Q: The target is alpha-toxin Cn12, from the scorpion Centruroides noxius, and the starting design is a 94-residue minibinder.

Target: RDGYPLASNGCKFGCSGLGENNPTCNHVCEKKAGSDYGYCYAWTCYCEHVAEGTVLWGDSGTGPCRS

Starting design: LKKLEKELKELLKKGEYDAAFQKISDAFPEVVKQLKNGKYSKENIKILEFLLKYLKKIYKLVKKDKKASKEDINFRKQVAKELKDFIKKVKAKQ

Modelled complex:
């Protein structure tokens, strides 16, 4: 499945350079979601092919986002 | 819009910059969807400028934070620039 992985504060990971194949989001998706592809969507990282068991924004128990 | 502004102001008072940022990020795709439908173009530009206003506020507050990294400050600056450039492109299409 695809989605937004979460930082330790429960927030999505931020990014700049909107669009596909974003280097920051590829790194985030690899390290936090076991994903081989990420893109910067509305300045947050979206990952494709997320590893099974990864918690994504919108899953049960996610939120609130706190810094 | 009034509800969102109240939420953003409260978050910024508490120093919850990532939470405020995410609310702006969550709102942006809905505005883009409305622009693509061609409806309410003037109102949608006002909403985009509102989002930019708060991205700039986040940047200013993070910049003043003694614990903020250079990378985080640059990130906030770059995001505001990207939205500003997007608004210019939208206005050019009207």

How does the binder sit on the toxin?

A: Every structure and outcome here is a prediction, with no binding measurements behind it. The binder meets the toxin mainly through helices 2 and 4. Its F21, F28, V79, E82 and L83 surround target W43, while its Q22 and D26 hold target K12. Binder residues E16 to A19 lie by the toxin's C-terminal end.

Q: Taking that design as the reference, what does Q22→K in helix 2 do?

A: The mutant ranks far worse. Binder Q22 hydrogen-bonds to the backbone of target K12 and rests against K12 and C65. With lysine, no reliable binding arrangement emerges. Repulsion from target K12 is a plausible cause.

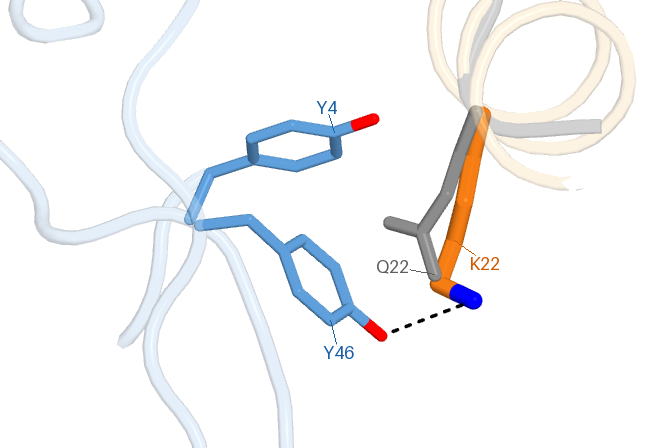
Q22→K with target Y4 and Y46, the old binder overlaid on the new pose, showing the old side chain in gray, the new in orange and target residues in blue. Only one of the repeated predictions is pictured each time, with dashes for its possible hydrogen bonds; the text follows the consensus of the predictions, so the two can differ.

Q: What about D18→Y, earlier in that helix?

A: It is a predicted loss. The aspartate hydrogen-bonds to target N9 and touches C11 and S67. Tyrosine engages only S67, which suggests that a short polar group suits the spot beside N9 better than a bulky ring.

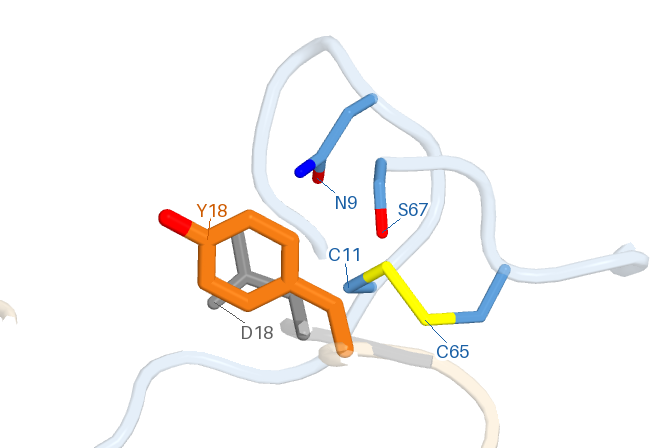
D18→Y with target N9, C11, C65 and S67.

Q: How does E82→I fare in helix 4?

A: Predicted affinity is lower. The glutamate lies against target S16 and W43, hydrogen-bonding to W43 and the backbone of G17. Isoleucine touches target S16 and L18, but its side chain cannot form hydrogen bonds, and nonpolar contact apparently does not compensate.

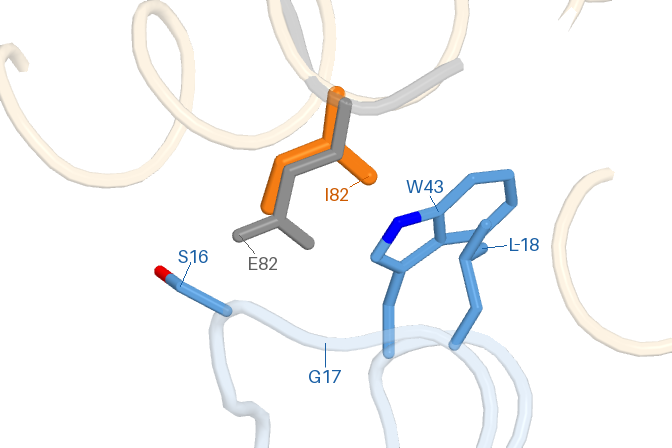
E82→I with target S16, G17, L18 and W43.

Q: And E82→D at the same position?

A: This also ranks worse. Aspartate keeps the charge and the bond to target W43, but loses the G17 bond and the S16 contact. Glutamate's extra methylene seems to supply the reach needed to bridge these parts of the toxin.

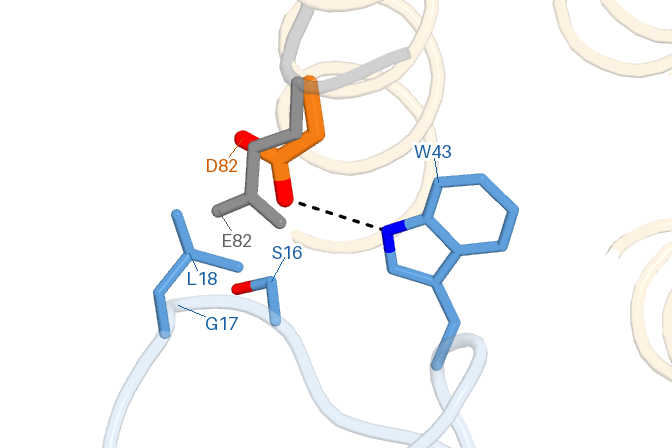
E82→D with target S16, G17, L18 and W43.

Q: What happens with S25→W in helix 2?

A: The predicted loss is large. Serine hydrogen-bonds to the backbone of target A42, whereas the tryptophan mutant cannot be placed on the toxin with confidence. A position so near the target backbone probably lacks room for an indole ring.

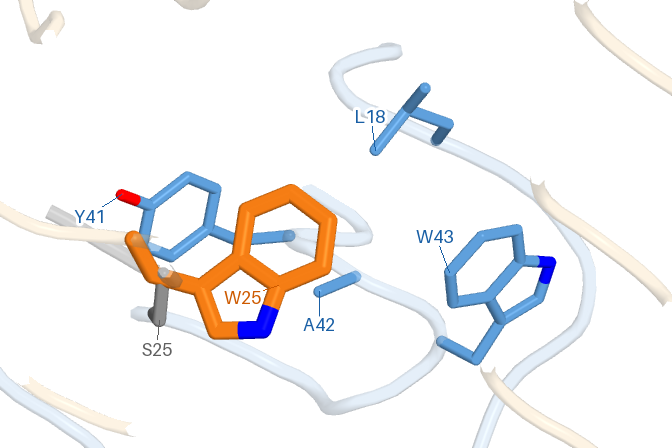
S25→W with target L18, Y41, A42 and W43, the old binder overlaid on the new pose.

Q: What does V79→M do in helix 4?

A: It is predicted to be harmful. Both side chains touch target W43, but binder Q78 loses target S16 and binder D18 loses target C11, although other contacts form. The longer side chain may shift how the toxin sits.

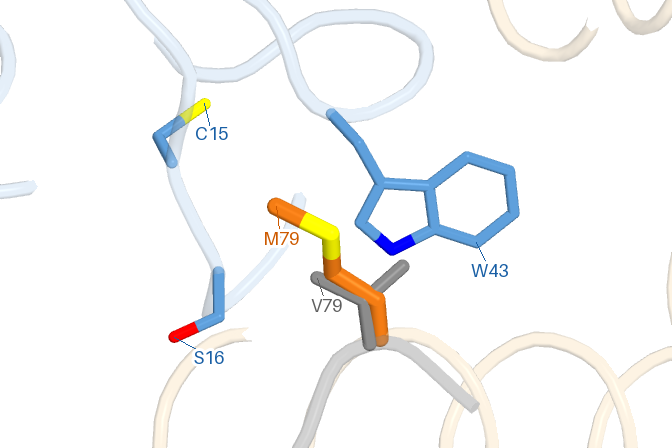
V79→M with target C15, S16 and W43.

Q: Suppose K3→L in helix 1 comes together with Q22→N?

A: The pair is predicted to be harmless, ranking about the same, and is not kept. Binder position 3 has no lasting target contact either way. Asparagine preserves glutamine's bond to the target K12 backbone and its contacts with K12 and C65, adding C11 and W57. The shared amide may explain this tolerance.

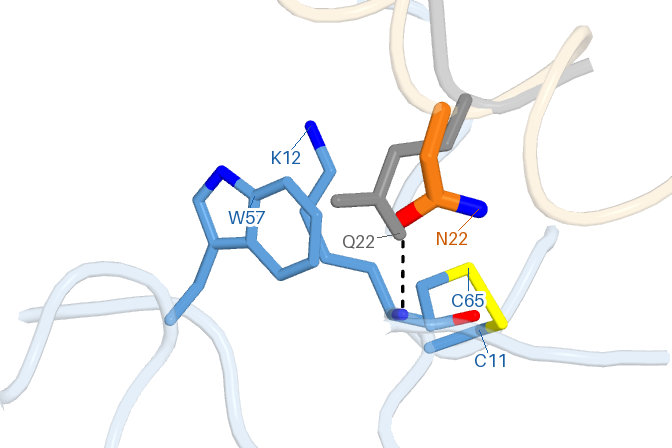
Q22→N with target C11, K12, W57 and C65.

Q: How about F21→H with V32→L, both in helix 2?

A: This mutant ranks better and becomes the reference. Where phenylalanine simply leans on target W43, histidine hydrogen-bonds to that residue's backbone. Neither valine nor leucine at binder position 32 steadily touches the toxin. Satisfying a polar backbone group is an appealing explanation, but the replacements arrive together, so neither can take the credit alone.

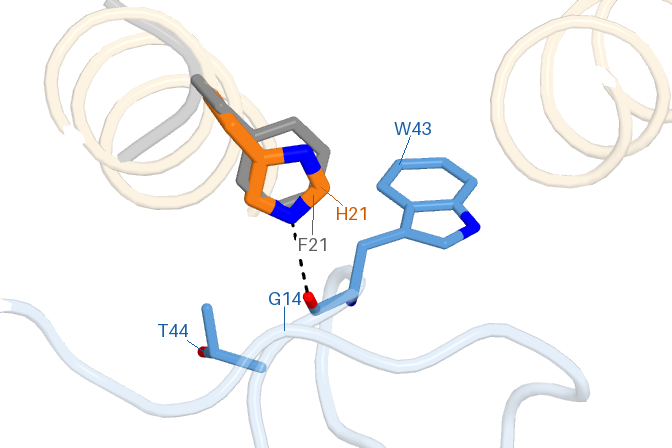
F21→H with target G14, W43 and T44.

Q: On that reference, what does A19→M do in helix 2?

A: By the model, it is less likely to bind. Alanine sits against target C65, and methionine extends to P64 and R66 as well. However, binder Q22 loses target W57 and C65, and binder K14 ends up near target R66, another positive charge. The added bulk may displace its neighbours.

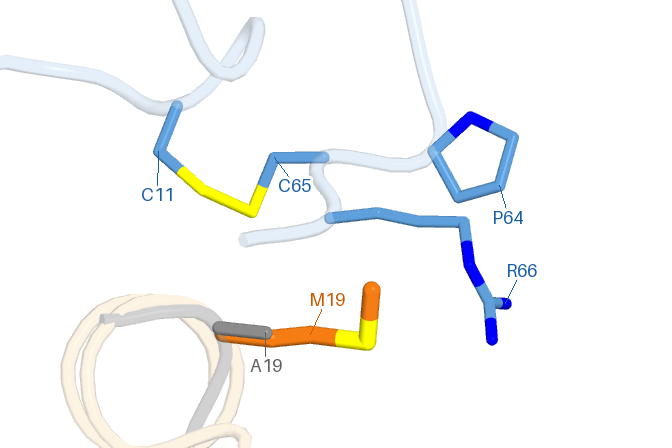
A19→M with target C11, P64, C65 and R66.

Q: And L83→I in helix 4?

A: The ranking is essentially unchanged, and leucine stays. Both isomers lie against target W43, so the position appears to accept different branching at the same size.

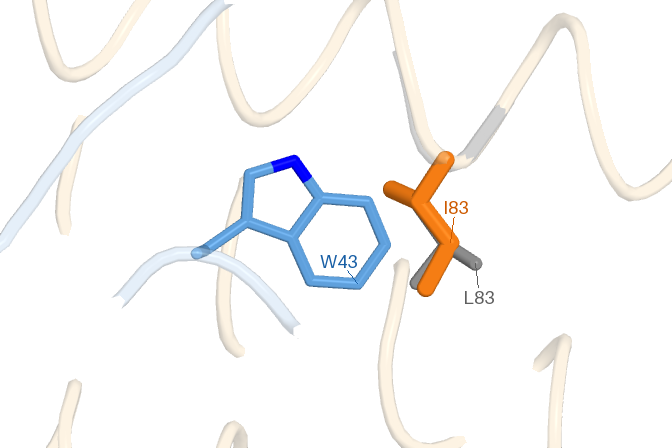
L83→I with target W43.

Q: What comes of V79→L?

A: It ranks worse. Leucine still touches target W43, but binder Q78 and E82 lose their packing against target S16, and binder K14 approaches the like-charged target R66. Taken with methionine, this suggests that the space fits valine better than longer hydrophobic side chains.

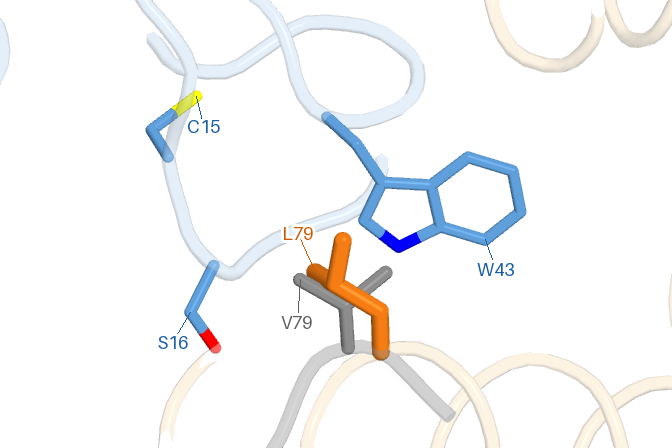
V79→L with target C15, S16 and W43.

Q: What about L11→A in helix 1?

A: It brings a large predicted gain and is carried into the reference. Neither residue has a steady target contact, but the backbones of binder D18 and A19 now hydrogen-bond to the backbone of target S67. The effect looks indirect: a smaller side chain may let the start of helix 2 settle against the toxin's end.

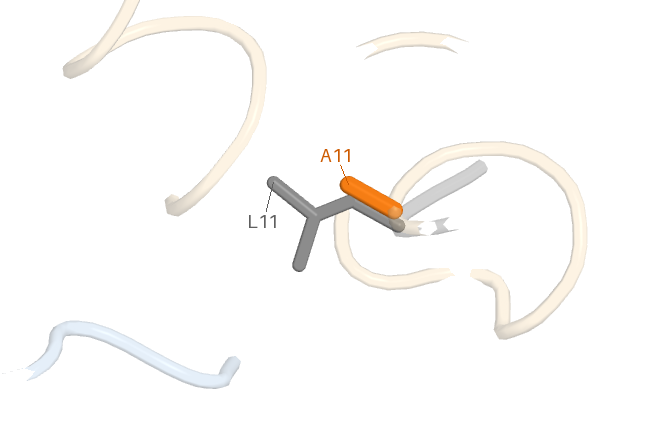
L11→A, with no target residue near enough to be drawn.

Q: How does L83→A compare?

A: It probably ranks worse, and is not kept. Alanine still touches target W43, but binder E82 no longer packs against that ring, and binder Q78 loses target S16. Binder L55 gains contact with W43, so the pocket may be rearranging around the space leucine leaves.

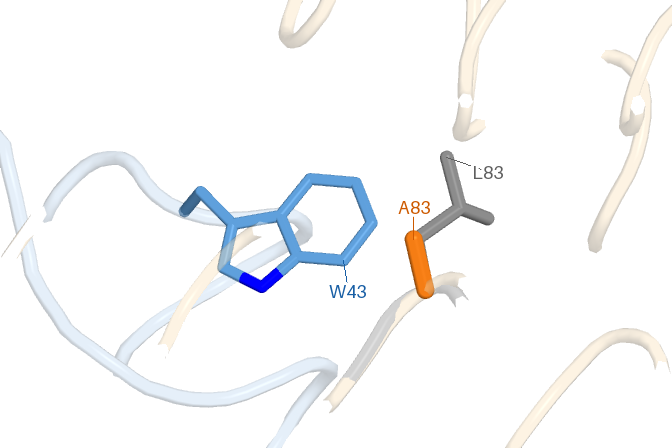
L83→A with target W43.

Q: What if D18→L is paired with E16→H, in the loop before helix 2?

A: That is probably a predicted loss too. Binder E16 touches target R66 and S67, while histidine keeps only S67. Leucine at binder position 18 retains the backbone bond to S67 but gives up aspartate's bond to target N9. Removing acidic groups near the positive R66 could also matter, though the effects of the replacements cannot be separated.

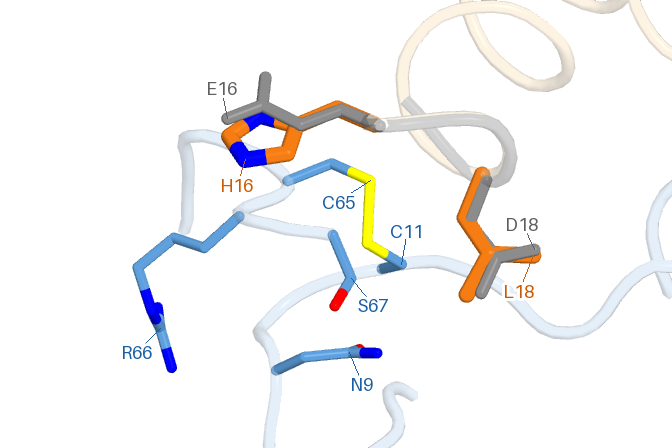
E16→H and D18→L with target N9, C11, C65, R66 and S67.

Q: What does F86→V do in helix 4?

A: It is predicted to be helpful, and this mutant becomes the reference. Neither phenylalanine nor valine makes a persistent contact with the toxin, so the contacts do not explain the gain.

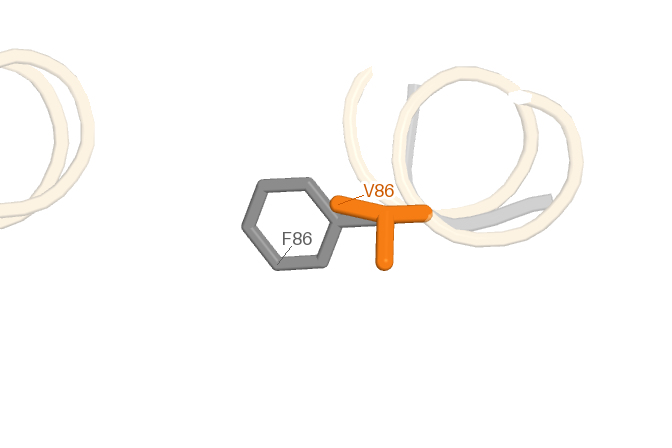
F86→V, with no target residue near enough to be drawn.

Q: And A19→I together with H21→L?

A: Predicted affinity is far lower. Isoleucine touches target C65 and R66 but lacks alanine's backbone bond to S67. Leucine only grazes target G14 and W43, without histidine's hydrogen bond, and binder D18 also loses its bond to target N9. These missing polar links may account for the drop, but either replacement could be responsible.

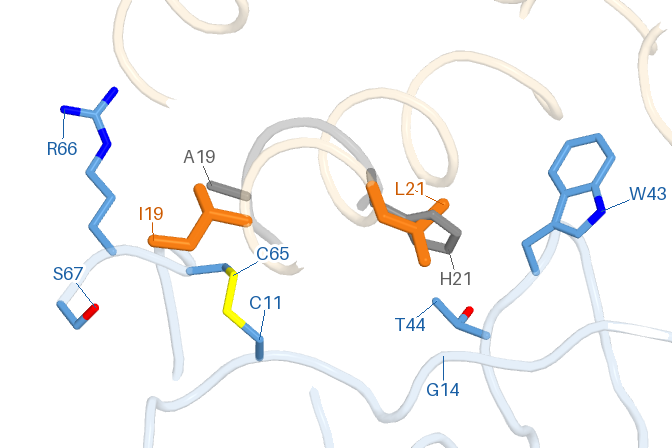
A19→I and H21→L with target C11, G14, W43, T44, C65, R66 and S67.

Q: How do Y17→T and D26→W fare together in helix 2?

A: The mutant ranks far worse. Binder position 17 only brushes target S67 with either residue. Binder D26 forms a salt bridge with target K12, whereas tryptophan finds no steady partner. The lost charge pair is a likely contributor, although removing tyrosine could also disturb the binder itself.

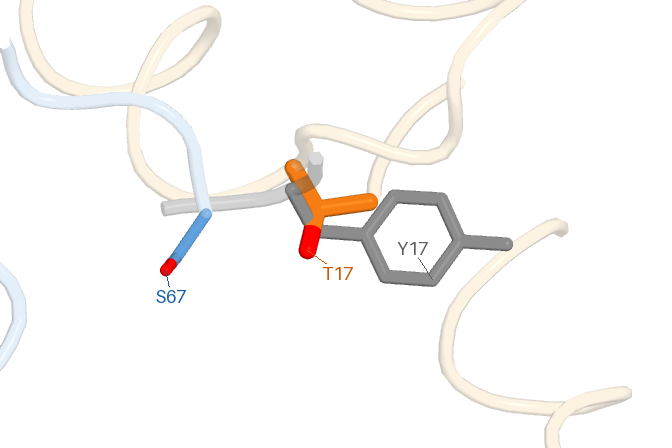
Y17→T with target S67.

Q: What about Q22→N with P29→A, also in helix 2?

A: It is much less likely to bind, by the model. Asparagine keeps the bond to the target K12 backbone but loses glutamine's contacts with W57 and C65. Proline rests against target Y41 and A42, which alanine hardly reaches. The earlier tolerance of Q22→N casts suspicion on P29→A, but that comparison involves a different reference and partner replacement, so the cause remains open.

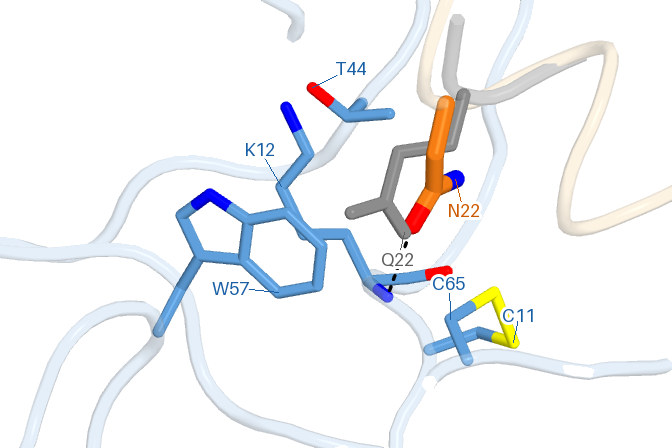
Q22→N with target C11, K12, T44, W57 and C65.

Q: Which design comes out best overall?

A: The one carrying L11→A, F21→H, V32→L and F86→V. It ranks far better than the start, and its interface is predicted with confidence.

Final design: LKKLEKELKEALKKGEYDAAHQKISDAFPEVLKQLKNGKYSKENIKILEFLLKYLKKIYKLVKKDKKASKEDINFRKQVAKELKDVIKKVKAKQ

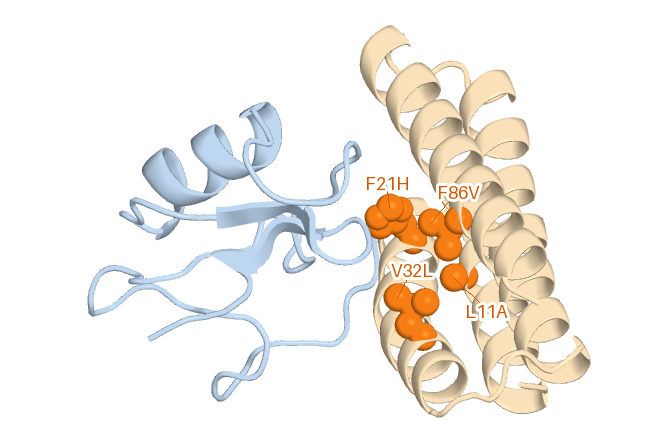
The whole final complex, with the target pale blue, the binder pale orange and the side chains that differ from the start as orange spheres.

Q: What does this target want from a binder, then?

A: The predictions favor a fitted hydrophobic pocket for target W43, edged with hydrogen bonds. Binder F28, a compact V79 and leucine or isoleucine at 83 line it. A full-length glutamate at 82 bridges target W43 and G17, and binder H21 bonds to the W43 backbone.

Along helix 2, they favor aspartate at 18 for target N9, a small alanine at 19 beside target C65 and S67, and an amide at 22 and an acid at 26 for target K12. Binder S25 and P29 fit against the toxin around A42. Away from the interface, smaller side chains at binder positions 11 and 86 raise predicted affinity.

They argue against lysine at 22, extra bulk at 19, 25 or 79, and trading hydrogen-bonding or salt-bridging side chains for hydrophobic ones.